# A nanobody against ribosome-binding factor A

The nanobody covers a surface of alphaproteobacterial ribosome-binding factor A that runs from the N-terminal tail, across a β-sheet, to the C-terminal helix. All structures and outcomes here are computed predictions, untested by experiment.

Target sequence: MNPKGPSQRQLRVGELIKRVLGELLMRGDLHEEPILTRGNVLISEVRPSPDLRHAQVYVAAHGQVETAEAVAALNRMRHQLKGKVARSVRLKFATDLHFAADGSFDEADRIGQLLAGKS

Starting nanobody: QLQLVESGGGLVQPGGSLRLSCAASGFTISYFDLAWVRQPHGKGLEYIATIRGARGRTYYSDSVKGRFTISRDNAKNTLYLQMNSLKPEDTAMYYCARLDFIGGKDELYKGQGTQVTVSS

Structure prediction before any mutation:
Amino acid sequence: MNPKGPSQRQLRVGELIKRVLGELLMRGDLHEEPILTRGNVLISEVRPSPDLRHAQVYVAAHGQVETAEAVAALNRMRHQLKGKVARSVRLKFATDLHFAADGSFDEADRIGQLLAGKS
Amino acid sequence: QLQLVESGGGLVQPGGSLRLSCAASGFTISYFDLAWVRQPHGKGLEYIATIRGARGRTYYSDSVKGRFTISRDNAKNTLYLQMNSLKPEDTAMYYCARLDFIGGKDELYKGQGTQVTVSS
């Protein structure tokens, strides 16, 4: 166990969540959101919290799909996705998924809010 | 115990270059999102750059894009900011920061900072 960073289990769970979400997107299983079924939406990184109850999920989209639209669609499906991921990863609890866009403007906005939120 | 120690600040002329370092202890930098932020005298904190996760993907604010480069040396557990083409408006206290995702929210832990002054 590395006491200075994420546990081996934390890293493994992050990679498993990424793979499961990627497979769901590639299969087109997410019928309620057609934008998610075209193979144009990617999971670029998954970063679980240390207790594994939450995961930040970074999303990119290409082609005729806007990343913001993909993120919105994923958030509308978060309850269903949480359940599907929990079954595949076999945790005692379902990890809450927090979808965010993966871009420079989005990163600047995210951190800018964090810096201002100390008010 | 978690610690971030910035160094490499100083006085430099406009157009000059400077490399900031941030020595991290108590955690492995490649497992976390790390950032540089700065605070000009009398103003709020301003985002500069991020290096994210194990892959080390980088992001920059528009104000520094093309002039500054964030990087890290995982073997030395050290974060860097290479600053080129420095301008007087780059004068600020520079902090490195670790970004944590706890309880479903981003949290920021920053060091004590290093002063950069760009002046004739």
């Amino acid at each position: 166990m590395n006491p200075k960073g994420p546990s081996q289990r934390q890293l493994r769970v992050g990679e498993l969540i990424k793979r499961v979400l990627g497979e769901l997107l590639m299969r087109g299983d997410l019928h309620e959101e057609p934008i998610l079924t075209r193979g144009n939406v990617l999971i670029s990184e998954v970063r679980p919290s240390p207790d594994l109850r939450h995961a930040q999920v970074y999303v990119a989209a290409h082609g005729q799909v806007e990343t913001a639209e993909a993120v919105a669609a994923l958030n509308r499906m978060r309850h269903q996705l949480k359940g599907k991921v929990a079954r595949s990863v076999r945790l005692k609890f379902a990890t809450d998924l927090h979808f965010a866009a993966d871009g420079s403007f989005d990163e600047a906005d995210r951190i800018g809010q964090l810096l201002a939120g100390k008010s | 115990q978690l610690q971030l120690v910035e160094s490499g600040g100083g006085l430099v002329q406009p157009g000059g270059s400077l490399r900031l370092s941030c020595a991290a202890s108590g955690f492995t930098i490649s497992y976390f999102d790390l950032a540089w932020v700065r605070q000009p005298h009398g103003k709020g904190l301003e985002y500069i750059a991020t290096i994210r996760g194990a892959r080390g993907r980088t992001y920059y604010s528009d104000s520094v894009k093309g002039r500054f480069t964030i990087s890290r040396d995982n073997a030395k557990n050290t974060l860097y900011l290479q600053m080129n083409s420095l301008k007087p408006e780059d004068t600020a206290m520079y902090y490195c920061a670790r970004l944590d995702f706890i309880g479903g929210k981003d949290e920021l832990y920053k060091g004590q900072g290093t002063q950069v002054t760009v002046s004739s």

Numbering is sequential along each chain, not by an antibody scheme. Each variant is built on and compared with the template, the best design so far.

## The sheet and its flanks

If you make p.Asp33Asn + p.Leu108Glu in the starting binder, predicted binding goes down. Binder Asp33 forms a salt bridge with target Arg47 on the sheet, and binder Leu108 rests against Leu114 of the target helix. Neutralizing the first or charging the second could be costly, but the variant cannot be placed reliably, so the cause stays open.

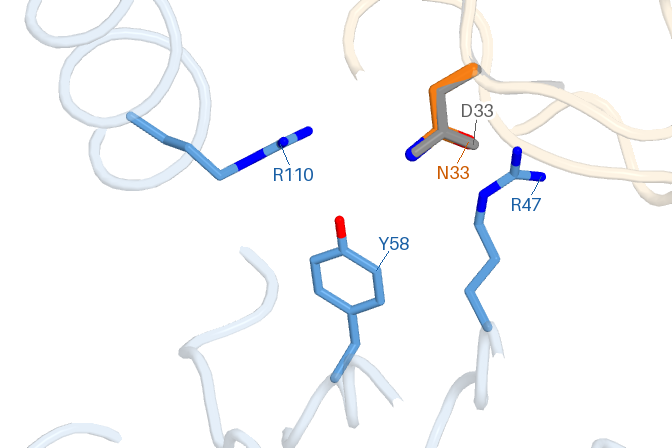
The p.Asp33Asn mutation, overlaid on the template's pose near target Arg47, Tyr58 and Arg110, with the old side chain gray, the new one orange and target residues blue. In every panel, a dashed line is a polar contact in that particular model; only those that persist from model to model count as bonds in the text.

Introduced into the template, p.Phe32Leu + p.Gly104Arg produces a large loss in predicted binding. Binder Phe32 lies against Gly5 of the target tail, while binder Gly104 grazes target His54 and His98. No dependable complex emerges; perhaps arginine finds too little room beside the sheet, though the lost ring may also matter.

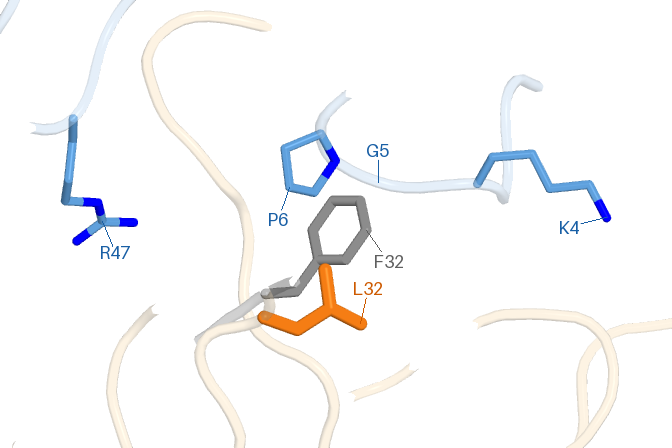
The p.Phe32Leu site with target Lys4, Gly5, Pro6 and Arg47.

For p.Phe101Tyr + p.Leu108Trp, the predicted verdict is an impaired binder. Phe101, in the binder's CDR3, sits on a patch formed by target His54, Ala55, Gln56 and His98, whereas tyrosine only brushes Gln56. Tryptophan keeps the contact with target Leu114 and adds Leu115, which apparently cannot make up for the lost sheet packing.

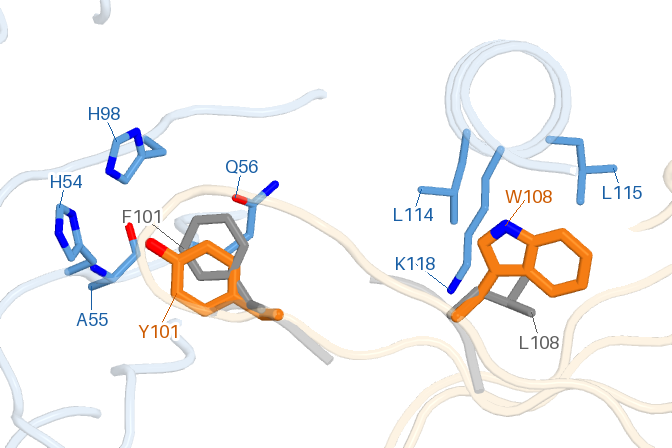
The p.Phe101Tyr + p.Leu108Trp pair with target His54, Gln56, His98, Leu114 and Leu115.

If you make p.Gly26Tyr + p.Tyr31Trp, both in CDR1, modelled binding stays about level. Binder position 26 trades a glancing contact with target Lys4 for equally faint ones with Met1 and Pro3. Tryptophan covers target Gly5 and Pro6 as tyrosine does and reaches Leu11, but the backbone hydrogen bond to target Arg47 goes. These changes may cancel, and the template stands.

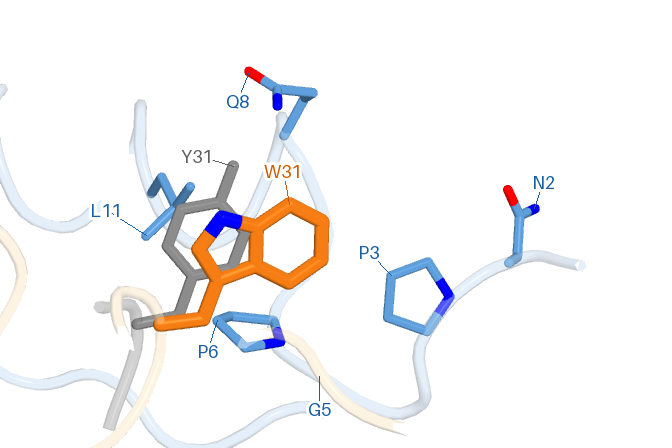
The p.Tyr31Trp site with target Gly5, Pro6, Gln8 and Leu11.

Introduced alone, p.Phe101Gln produces a loss in predicted binding. The ring spanning target His54, Ala55, Gln56 and His98 becomes a flexible polar chain, and the binder's placement turns uncertain. This suggests that the patch favors a flat, nonpolar partner.

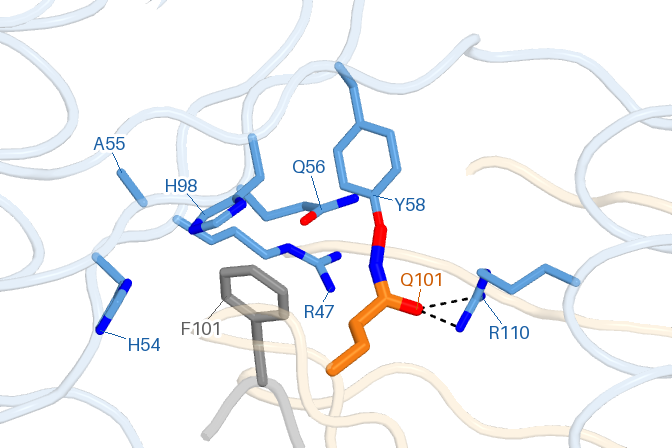
The p.Phe101Gln site with target His54, Ala55, Gln56 and His98.

## The acidic start of the helix

The computed verdict on p.Arg52Lys + p.Tyr59Lys is weaker binding. Binder Arg52 lies against target Glu45 and Tyr58 and forms salt bridges with Asp102 and Glu107. Binder Tyr59 hydrogen-bonds to target Asp102 and covers Gly103, Ser104 and Glu107. The lysine variant has no trustworthy docking, so positive charge alone seems a poor substitute for these planar groups.

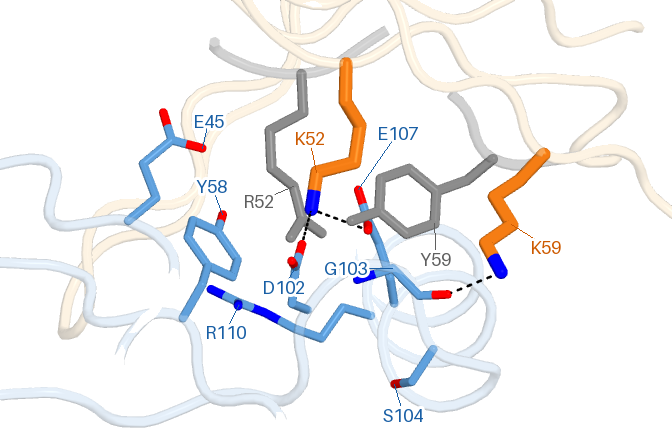
The p.Arg52Lys + p.Tyr59Lys pair with target Glu45, Tyr58, Asp102 and Glu107.

## Where the tail meets the sheet

If you make p.Phe27Asp + p.Tyr31Asn, predicted binding stays roughly put. The binder gives up ring contacts with target Lys4, Gly5 and Pro6, but keeps the backbone hydrogen bond to Arg47, and its Leu108 gains target Leu115. The two aromatics appear dispensable in this setting, though the variant is not adopted.

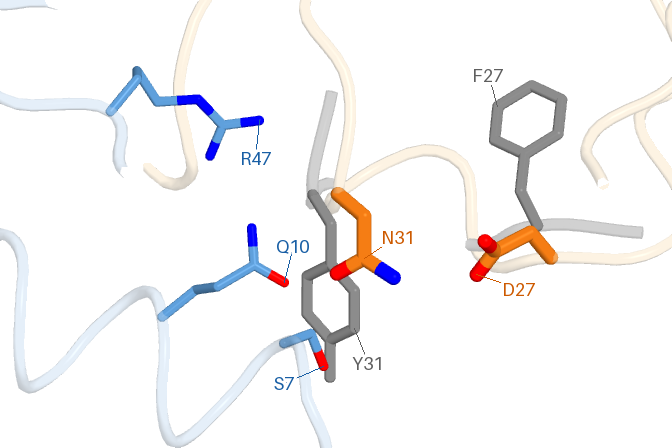
The p.Phe27Asp + p.Tyr31Asn pair, with the old binder overlaid on the new pose, near target Ser7, Gln10 and Arg47.

Introduced into the template, p.Tyr31Asp + p.Leu108Phe produces essentially no net change in modelled binding. Aspartate preserves tyrosine's contacts with target Gly5, Pro6 and Arg47, while phenylalanine extends from target Leu114 to Leu115 and Lys118. The broader helix contact brings no evident benefit, and the starting design remains the template.

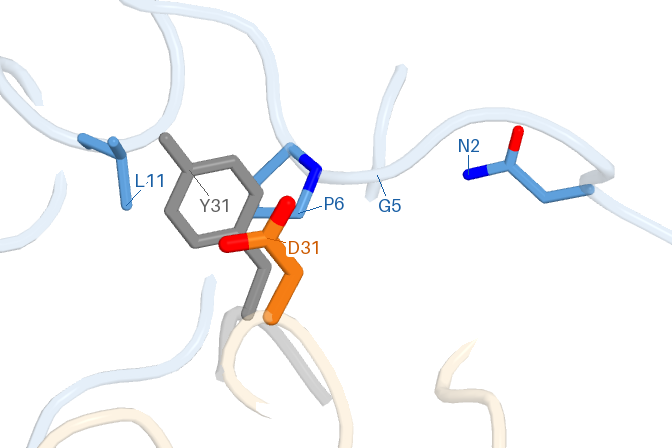
The p.Tyr31Asp site with target Asn2, Gly5, Pro6 and Leu11.

For p.Asp33Trp + p.Phe101Leu, the prediction is a severely impaired binder. The mutations remove both the charge paired with target Arg47 and the ring on the target's His54–His98 patch. Without a credible pose, crowding by tryptophan cannot be separated from poorer coverage by leucine.

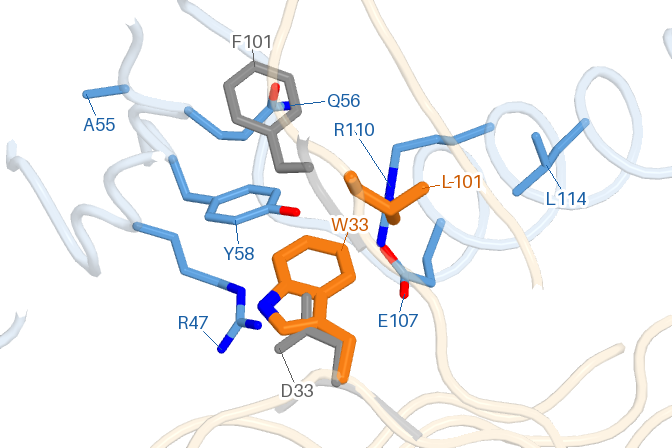
The p.Asp33Trp + p.Phe101Leu pair, overlaid on the template's pose, with target Arg47, Gln56, Tyr58 and Glu107.

If you make p.Gly26Tyr + p.Tyr31Arg, predicted binding goes up, and this becomes the template. Binder Tyr26 skims target Pro3, where glycine skims Lys4. Binder Arg31 lies along target Gly5 and Pro6, without the backbone bond to Arg47. The earlier Tyr26 variant differs only in having Trp31, so arginine is the preferred residue of the two, although the contacts do not explain why.

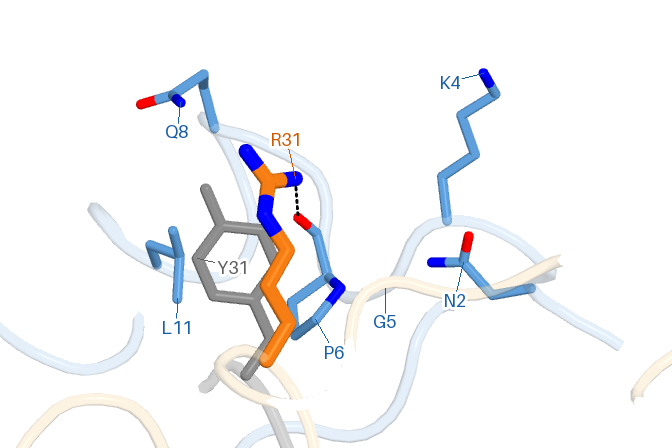
The p.Tyr31Arg site with target Gly5, Pro6, Gln8 and Leu11.

Introduced into this template, p.Phe32Leu + p.Gly104Met produces a loss in computed binding. Leucine keeps target Gly5 but loses Lys4. Methionine settles against target His98, which glycine only grazes, while binder Phe101 lets go of target His54 and Ala55. Bulk at binder position 104 may displace that ring, but both substitutions tried there come with p.Phe32Leu, so neither is isolated.

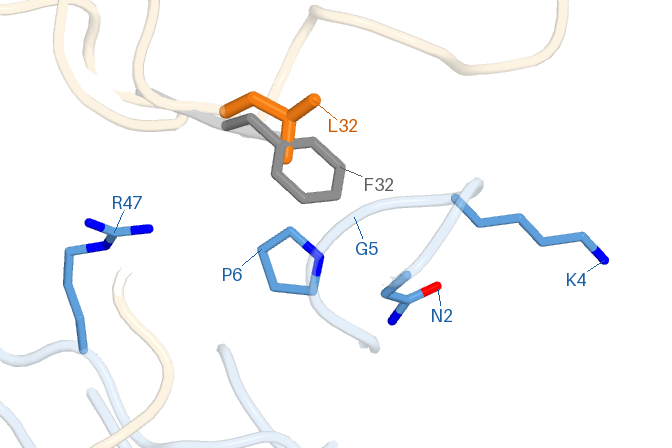
The p.Phe32Leu site with target Asn2, Lys4, Gly5 and Pro6.

The predicted verdict on p.Asp33Lys is an improved binder, and the mutation is carried forward. Aspartate pairs with target Arg47 but also sits near the like-charged Glu45. Lysine instead forms a salt bridge with target Glu107, hydrogen-bonds to Tyr58 and lies against Arg47 despite their shared charge. Binder Arg52 gives up target Glu107, escapes the nearby positive Arg110 and leans on Glu45. The longer side chain probably arranges the charges better overall.

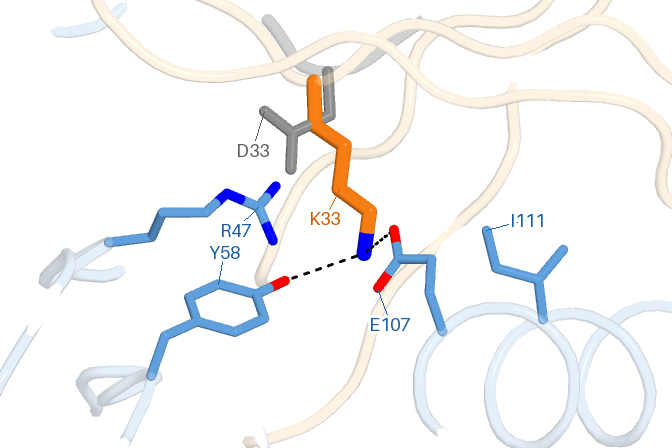
The p.Asp33Lys site with target Arg47, Tyr58, Glu107 and Ile111.

If you make p.Phe32Val in the template, now carrying Tyr26, Arg31 and Lys33, predicted binding drops sharply. Phenylalanine contacts target Gly5 and Pro6, and the valine variant finds no well-defined position. In this version of CDR1, a small β-branched residue may disturb how the loop meets the tail.

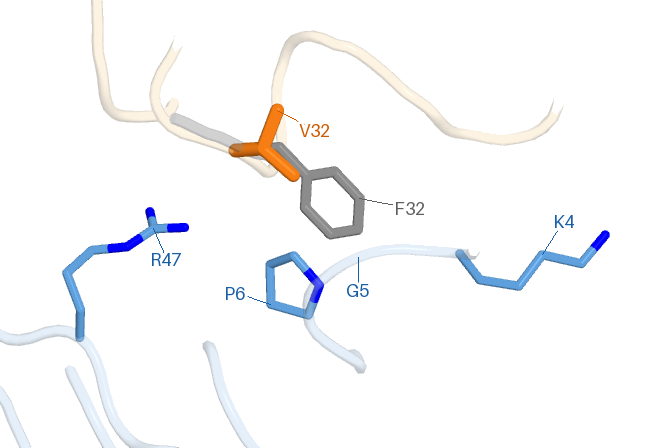
The p.Phe32Val site with target Lys4, Gly5, Pro6 and Arg47.

## The histidine patch under CDR3

Introduced into the template, p.Phe101Tyr + p.Gly103Glu produces a large loss in expected binding. Binder Phe101 still covers its sheet patch in the template, with Gly103 just reaching target His54. The variant's geometry is unresolved. A poorly tolerated hydroxyl would fit the earlier Tyr101 result, but glutamate could also constrain the loop.

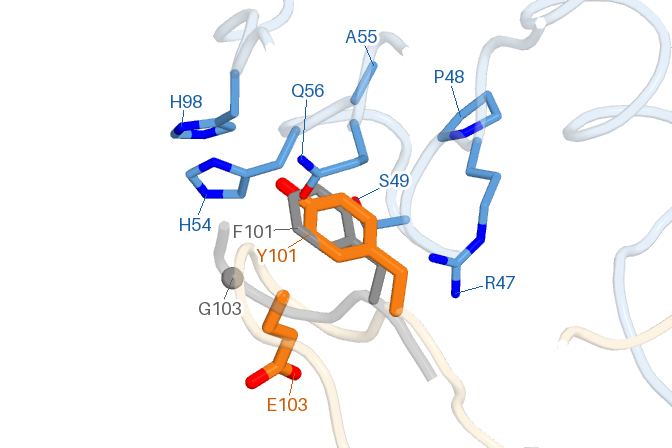
The p.Phe101Tyr + p.Gly103Glu pair with target Ser49, His54, Gln56 and His98.

For p.Phe101Thr + p.Glu107Lys, the modelled verdict is much weaker binding. The binder's own Glu107 has no lasting contact with the target, whereas threonine is too small to replace the ring on the sheet. Losing that ring is the likelier cause, though the mutations come together and yield no reliable complex.

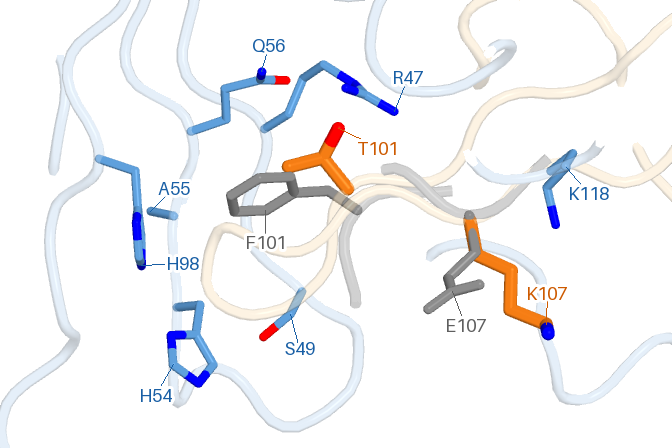
The p.Phe101Thr + p.Glu107Lys pair, overlaid on the template's pose, with target His54, Gln56, His98 and Lys118.

## The tail and the helix

If you make p.Tyr26Gly + p.Phe32Val, predicted binding goes up, and both mutations enter the template. The restored glycine lightly touches target Pro3 and Lys4 in place of tyrosine's brush with Asn2, and valine keeps Pro6 while losing Gly5. Binder Phe27 now meets target Lys4, and binder Arg98 hydrogen-bonds to the backbone of target Asn2 and Pro3. Valine thus fares very differently with Gly26 than with Tyr26, perhaps because glycine lets CDR1 adjust.

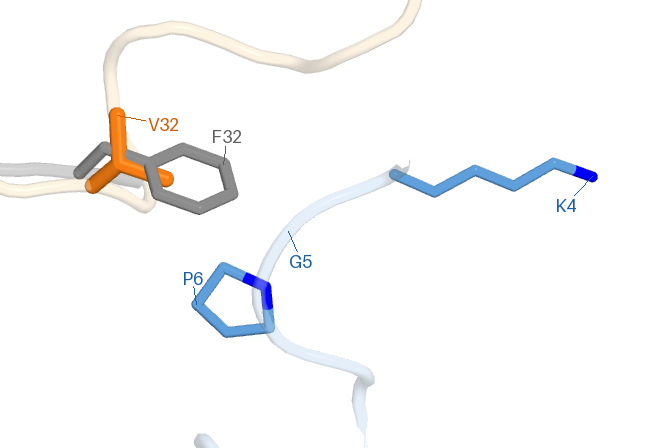
The p.Phe32Val site with target Lys4, Gly5 and Pro6.

Introduced into that template, p.Phe27Glu + p.Tyr59Asn produces a large loss in predicted binding. Glutamate retains the contact with target Lys4, though binder Arg98 loses its bond to target Asn2. Asparagine stays against target Glu107 and bonds to Ser104, abandoning tyrosine's hold on Asp102 and Gly103. That lost reach is a plausible cause, but either mutation could contribute.

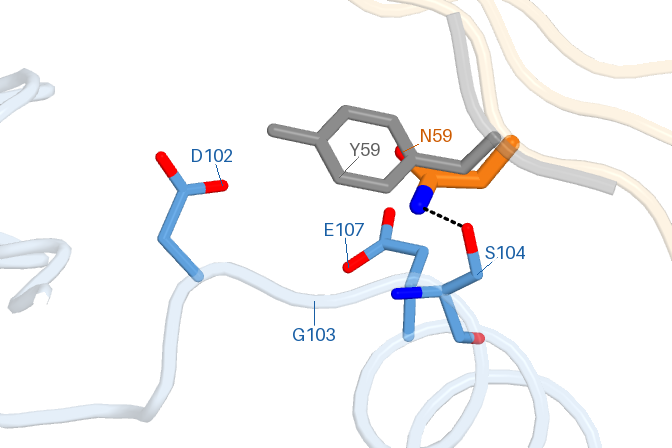
The p.Tyr59Asn site with target Asp102, Gly103, Ser104 and Glu107.

## The whole interface

The best design carries p.Tyr31Arg + p.Phe32Val + p.Asp33Lys and is predicted to bind far better than the start.

Final nanobody: QLQLVESGGGLVQPGGSLRLSCAASGFTISRVKLAWVRQPHGKGLEYIATIRGARGRTYYSDSVKGRFTISRDNAKNTLYLQMNSLKPEDTAMYYCARLDFIGGKDELYKGQGTQVTVSS

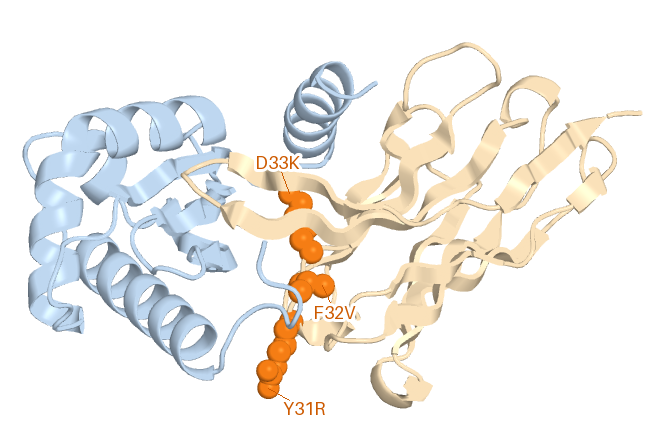
The final complex, with the target pale blue, the binder pale orange and side chains that differ from the start as orange spheres.

On the sheet, the predictions favor phenylalanine at binder position 101, since every variant replacing it fares worse, and lysine at 33, reaching target Tyr58 and Glu107. Around target Asp102, they favor keeping binder Arg52 and Tyr59, although both are changed only in double mutants; binder Arg57 adds a salt bridge there. Along the helix, binder Val37, Leu45, Tyr47 and Leu108 supply hydrophobic cover, with no sign that enlarging Leu108 helps.

At the tail, the favored binder combination is Arg31 and Val32 with Gly26. The predictions argue against pairing Val32 with Tyr26 and, more tentatively, against placing large side chains at the binder's Gly103 and Gly104.